User: The target is a hemerythrin-like domain-containing protein from Pseudomonadota: MSAETIVWDAARSALGVPEMDVTHREFVTQVAELIASDAAAFPARFSALVEHTRAHFAAEDANMQATHFPARSEHNSEHRRVLEEMGAFQRALQSGRSGLARTYVRDGIPAWFRQHLATMDSALAAHLKKQGAGVD

The starting design is a 66-residue minibinder: QREEELKRRLEKVEKLILELVFSPFRNLYKNGTDSDESMDELIDEGDEILDKLDKKLEEEEEELKQ

A model of the two together, with the target as the first chain:
């Protein structure tokens, strides 16, 4: 059996923008801990992941705004969708339903994160690096 | 071996259910519409399906051990 566990791999996951890389590593750690948590701990850890994700997305938006990133609107739309999905599962967990929430965390979030990192975050990281290289 | 293959098939079905639950929202969301109640209903339906699948798998595993 080949279980897909979200794992930080600097060679494949690091974008070369320290603030993004630190926050992404924290996200991966929290997702892995959430996957491994028992039923009693899962709802609180899920809520902590939501708050971390909200803060992470807000920091990226501030950088997109400050540097006039051309795809800011599209990037933010993806972020809003993810937060709304997480909110729906937060509500399900408050009602005692956790089955699909666990599937979302085990399979949905890691698949989304890998794709988002490789596409939209890579584009943002390249943009941010050009802003620094332009100064030099 | 066989237990691992059943777990893999279950995980594949779980991913498909998750995609079916979110597919309408992801298309609708691109138009700027937010419908928390509709997403909640689809999640509830998905959880009901998962509960039924878990019960069927428990029955099959028990029968195989007899």
């Amino acid at each position: 059996m080949s279980a897909e566990t979200i794992v930080w791999d600097a060679a494949r996951s690091a974008l070369g923008v320290p603030e993004m890389d630190v926050t992404h590593r924290e996200f991966v750690t929290q997702v892995a801990e959430l996957i491994a948590s028992d039923a009693a701990a899962f709802p609180a850890r899920f809520s902590a992941l939501v708050e971390h994700t909200r803060a992470h997305f807000a920091a990226e938006d501030a950088n997109m705004q400050a540097t006039h990133f051309p795809a800011r609107s599209e990037h933010n739309s993806e972020h809003r969708r993810v937060l709304e999905e997480m909110g729906a599962f937060q509500r399900a967990l408050q009602s005692g339903r956790s089955g699909l929430a666990r599937t979302y965390v085990r399979d949905g979030i890691p698949a989304w994160f890998r794709q988002h990192l490789a596409t939209m975050d890579s584009a943002l990281a390249a943009h941010l690096k050009k802003q620094g290289a332009g100064v030099d | 071996q066989r237990e691992e293959e059943l777990k893999r098939r279950l995980e594949k079905v779980e991913k498909l259910i998750l995609e079916l639950v979110f597919s309408p929202f992801r298309n609708l969301y691109k138009n700027g519409t937010d419908s928390d109640e509709s997403m909640d209903e689809l999640i509830d339906e998905g959880d009901e399906i998962l509960d039924k699948l878990d019960k069927k798998l428990e029955e099959e595993e028990e029968e195989l051990k007899q």

How does it sit on the target?

Reply: Its two helices lie against a mostly helical site. Binder residues L18, F22 and I43 gather around the target's F89, in a hydrophobic patch that includes L100 and Y104. At the rim, binder E14, R26, D40 and D44 form salt bridges with target R106, E85, R91 and R97, respectively. From here on, positions up to 66 are the binder's and higher ones the target's. All structures and outcomes are a model's predictions, plausible but unconfirmed by measurement.

User: Call the best design so far the template. What does F22N/E48P do as a first step?

Reply: F22 rests against E85, F89 and Y104, while E48 has no lasting partner. Predicted affinity falls. The variant cannot be placed reliably. Asparagine removes hydrophobic surface and proline may distort the second helix, so either could be responsible.

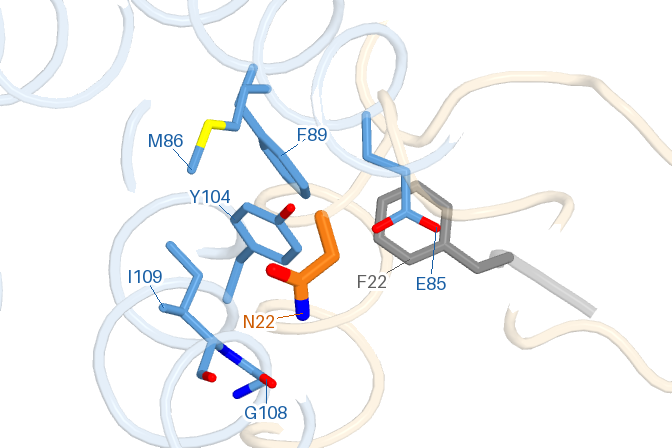
F22N overlaid on the earlier pose near target E85, F89 and Y104, with the old side chain gray, the new one orange and target residues blue. In every panel, a dashed line is a polar contact in that particular model; the text counts only contacts that most of the models share.

User: And F22Y alone?

Reply: This alters the same ring beside E85, F89 and Y104, and it underperforms in silico. Again no dependable pose emerges. The added hydroxyl may be hard to accommodate in a largely nonpolar spot.

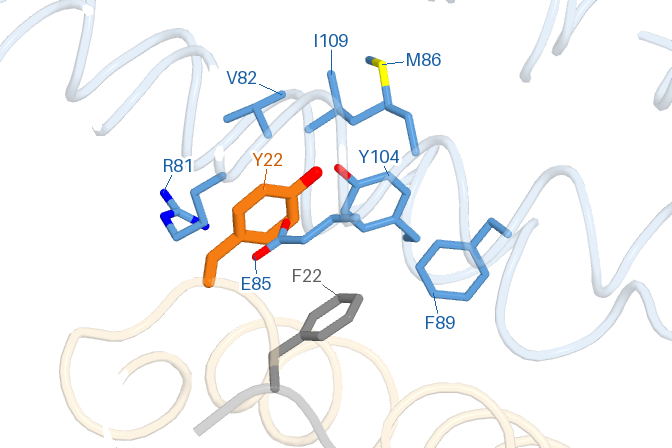
F22Y overlaid on the earlier pose, near target E85, F89 and Y104.

User: What about Y29R?

Reply: Y29 lies against R81 and E84. The prediction is essentially unchanged, so the template stays. Arginine finds no stable partner, which suggests that the tyrosine's contacts add little overall.

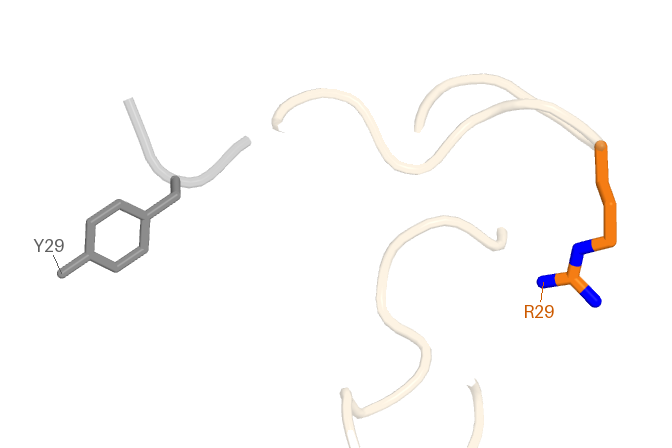
Y29R, with the old binder overlaid on the new pose and no target residue near enough to draw.

User: And Y29Q?

Reply: Replacing that same tyrosine next to R81 and E84, this mutation comes out ahead in the prediction and enters the template. Glutamine makes no persistent contact either, so its own interactions don't explain the gain. Elsewhere, E11 reaches R106 and D36 no longer sits near the like-charged E84, hinting at a better overall placement.

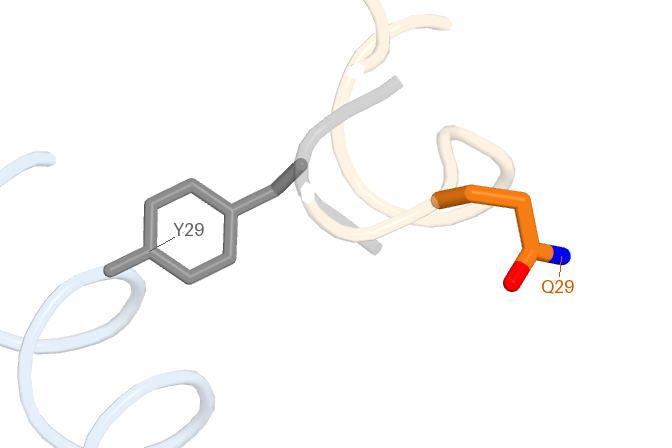
Y29Q, with the old binder overlaid on the new pose and no target residue in range.

User: What happens with F22L/D34A?

Reply: F22 touches E85, F89 and Y104, and D34 sits in the binder's loop without a regular partner. Predicted affinity rises, and both mutations are kept. Leucine holds the same neighbors, F25 meets A88, and Q29 hydrogen-bonds to the backbone of R81, while M39 leaves E85 and A88. A purely nonpolar side chain seems to suit position 22, though D34A may share the credit.

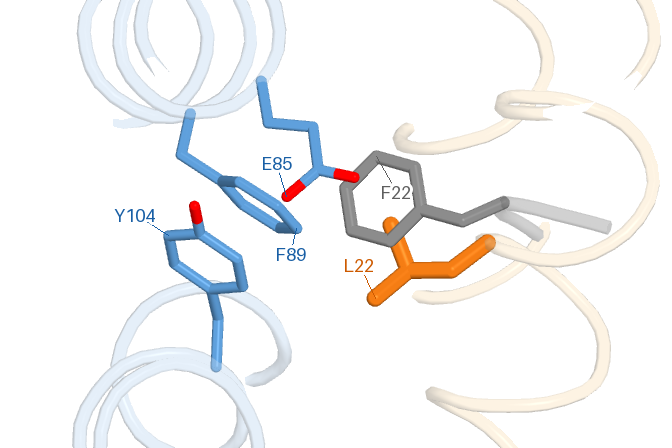
F22L beside target E85, F89 and Y104.

User: How does D40F fare?

Reply: D40 forms a salt bridge with R91. The variant falls far behind in the prediction. Phenylalanine lies against R91 and A92, but that packing apparently cannot replace the charge pair.

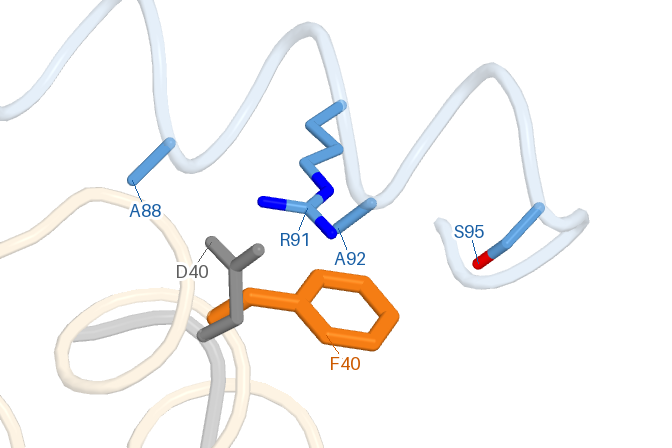
D40F with target A88, R91 and A92.

User: What does F25L do?

Reply: F25 presses against E85 and A88. Predicted affinity rises sharply, making this the new template. Leucine only grazes E85, so extra contact at this position is not the explanation. Perhaps the bulky ring hinders the rest of the binder from settling.

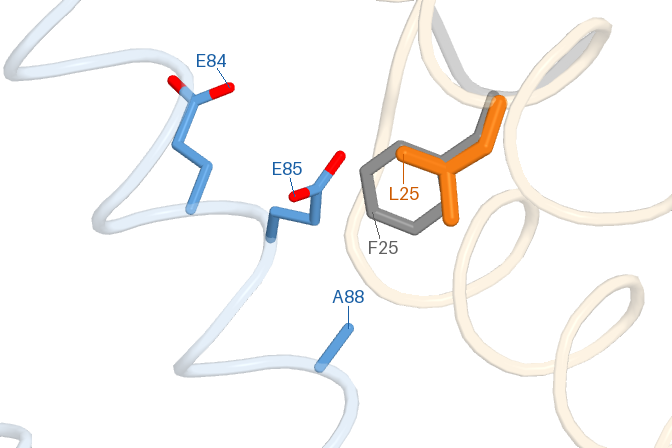
F25L near target E84, E85 and A88.

User: And I17V/D44P?

Reply: I17 just brushes L100, and D44 is salt-bridged to R97. This step underperforms by a wide margin in silico. Valine packs against L100, but L18 and V21 lose it, and proline touches R97 without pairing with its charge. The lost bridge and a proline within a helix are likely costs, although neither mutation is isolated.

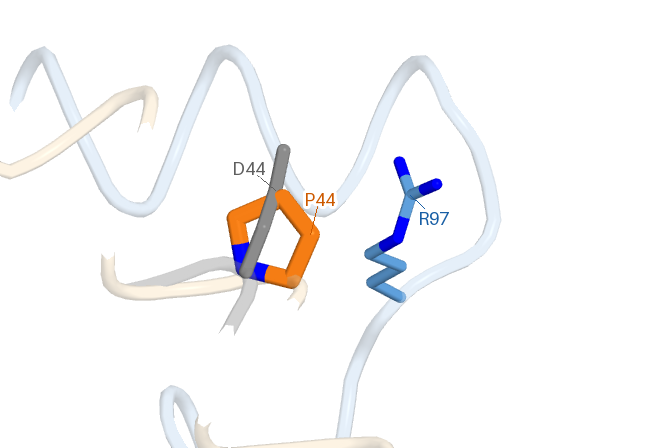
D44P next to target R97.

User: What about D47M?

Reply: D47 contacts R97 and L100 and hydrogen-bonds to the backbone of G99 and L100. Predicted affinity falls. Methionine lies along A92, R97 and L100 but loses those bonds. A short carboxylate is a good acceptor for exposed backbone amides, which probably matters more here than nonpolar contact.

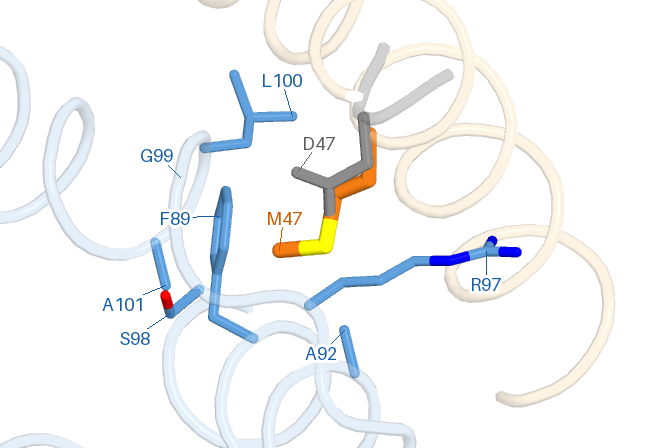
D47M among target A92, R97, G99 and L100.

User: How about E11Q?

Reply: E11 leans on R106 and shares a backbone hydrogen bond with it. The result is level in silico, and the template is retained. Glutamine preserves both interactions, so the charge seems dispensable.

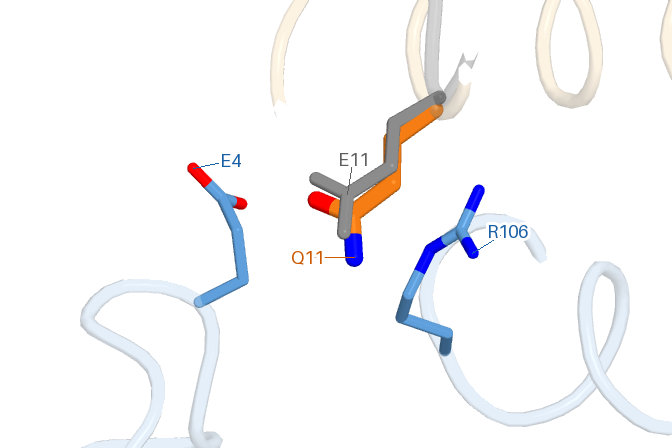
E11Q with target R106.

User: And D51E?

Reply: D51 has no consistent contact with the target. Predicted affinity hardly moves, and the mutation is not kept. The longer glutamate just reaches R97, presumably too lightly to matter.

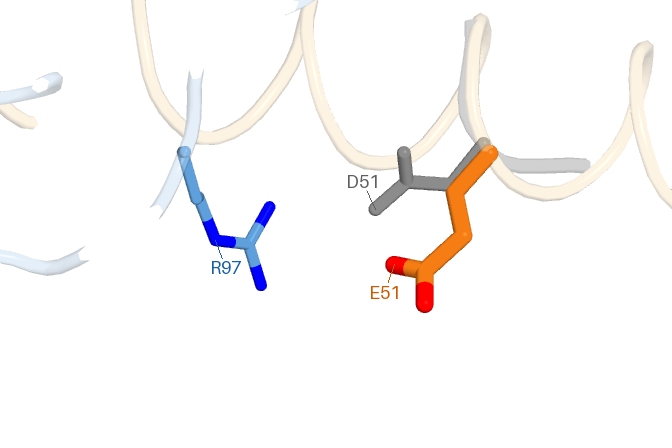
D51E near target R97.

User: What does E48N change?

Reply: In the current template, E48 has a salt bridge to R97. The two designs are about even in the prediction, so E48 stays. Asparagine hydrogen-bonds to R97, and D47 adds a backbone hydrogen bond with that arginine, which may together offset the lost bridge.

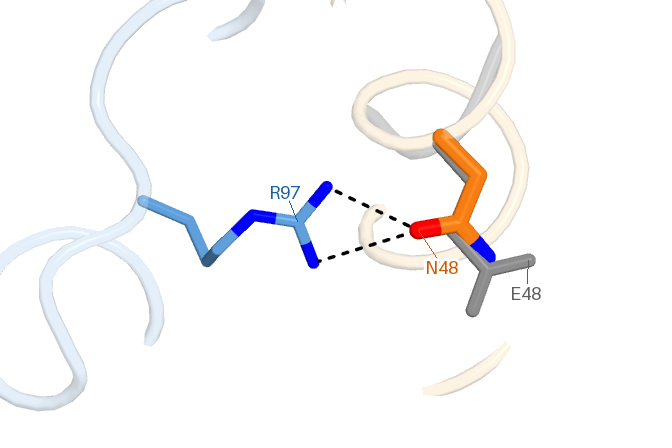
E48N beside target R97.

User: What about I17F?

Reply: I17 only skims L100. The variant comes out behind in the prediction. Phenylalanine touches L100 just as lightly, so the bulk buys no packing, but the contacts don't explain the decline.

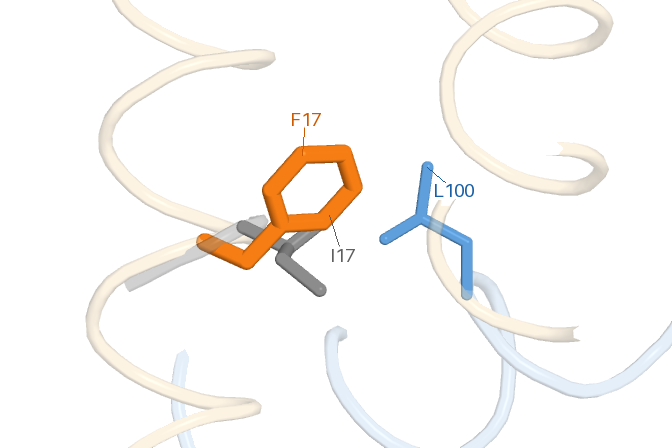
I17F near target L100.

User: How does R26K/D36E do?

Reply: R26 lies against R81 and forms a salt bridge with E85, while D36 now pairs with R91. Predicted affinity falls steeply. E36 keeps its bridge, but K26 retains only the packing with R81, and Q29 loses its hydrogen bonds to R81 and E84. Arginine's broad, branched tip may organize this polar cluster better than lysine can, though D36E could also contribute.

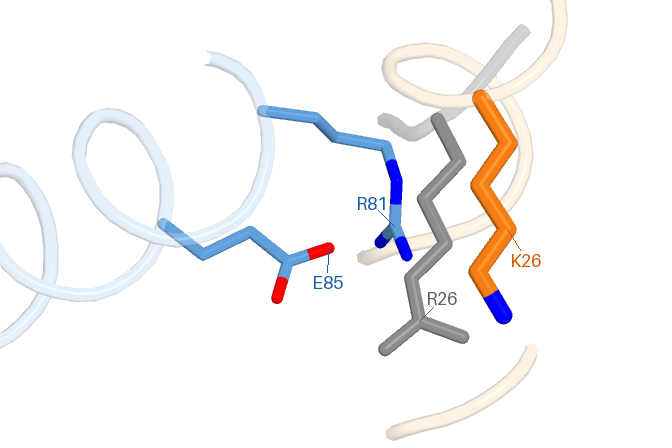
R26K with target R81 and E85.

User: And D44A/G46K?

Reply: D44 pairs with R97, and G46 is at the fringe of L100. The pair underperforms heavily in silico. Alanine scarcely reaches R97, lysine scarcely reaches L100, and the bridge from R26 to E85 also disappears. Both steps that remove D44 fare badly, suggesting that its charge matters, but each carries a second mutation.

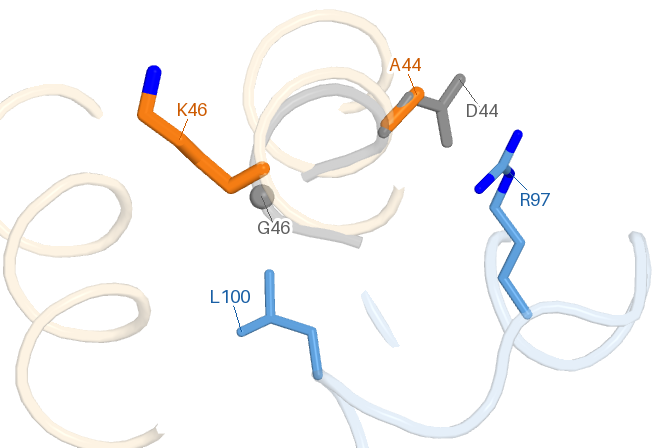
D44A/G46K near target R97 and L100.

User: What happens with E14N/I43L?

Reply: E14 is salt-bridged to R106, and I43 sits on A88 and F89. This step comes out behind in the prediction. Asparagine touches T103 instead, and leucine keeps isoleucine's neighbors. E11 also loses its hydrogen bond with R106, while D47 gains a bridge to R97. Reduced contact with R106 is a plausible cause, as is leucine's different shape.

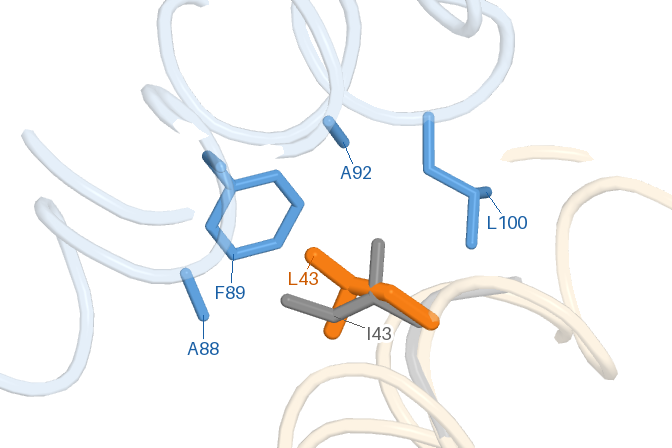
I43L among target A88, F89, A92 and L100.

User: What about Q29E?

Reply: Q29 rests on R81 and hydrogen-bonds to its backbone and to E84. Predicted affinity falls a long way. Glutamate stays against R81 and gains a salt bridge to R80, but it brings a negative charge close to E84 and cannot donate hydrogen bonds as the amide does. Those costs probably outweigh the new bridge.

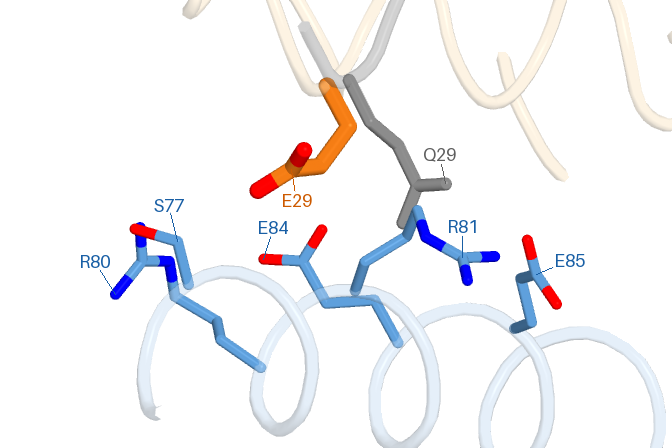
Q29E with target R80, R81 and E84.

User: And L50V?

Reply: L50 covers G99 and L100. The prediction shows little difference, leaving the template as it is. The shorter valine touches only G99, so contact with L100 from here appears optional.

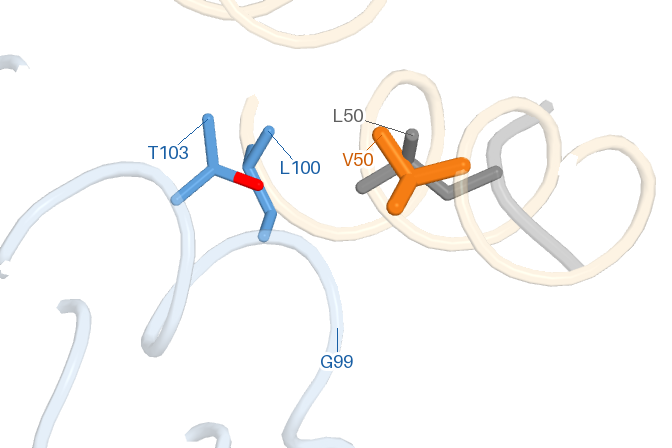
L50V near target G99, L100 and T103.

User: Which design is best overall?

Reply: The one carrying F22L/F25L/Y29Q/D34A, which far outperforms the starting design in silico and has a confidently modelled interface: QREEELKRRLEKVEKLILELVLSPLRNLQKNGTASDESMDELIDEGDEILDKLDKKLEEEEEELKQ

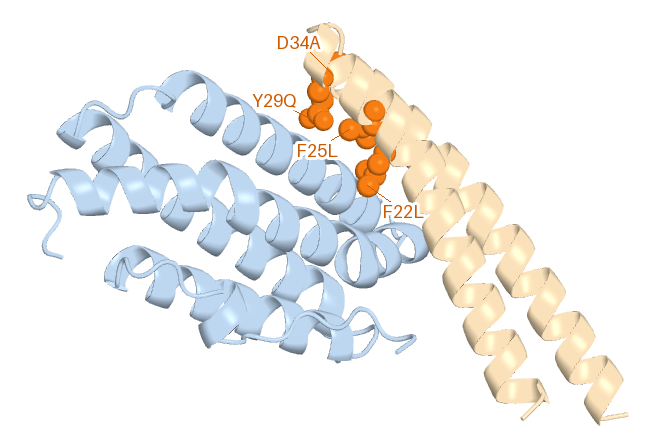
The whole final complex, with the target pale blue, the binder pale orange and side chains that differ from the start as orange spheres.

User: So what does this target want from a binder?

Reply: The predictions favor a nonpolar center of moderate bulk, with binder L18, V21, L22 and I43 covering target F89, L100 and Y104. Leucine is preferred to phenylalanine at 25, and it suits 22, at least alongside D34A.

Around that center, they favor specific polar partners: arginine at 26 for E85, a neutral amide at 29 for R81 and E84, and aspartate at 47 for the backbone of G99 and L100. The target's arginines call for acids, most clearly at 40 for R91, and probably at 44 for R97 and 14 for R106. Positions 11, 48, 50 and 51 tolerate the mild substitutions tried.

The predictions argue against polar groups at 22, aromatic bulk at 17, negative charge at 29 and, less certainly, proline in the second helix. They also disfavor trading the rim's salt bridges or hydrogen bonds for hydrophobic contact.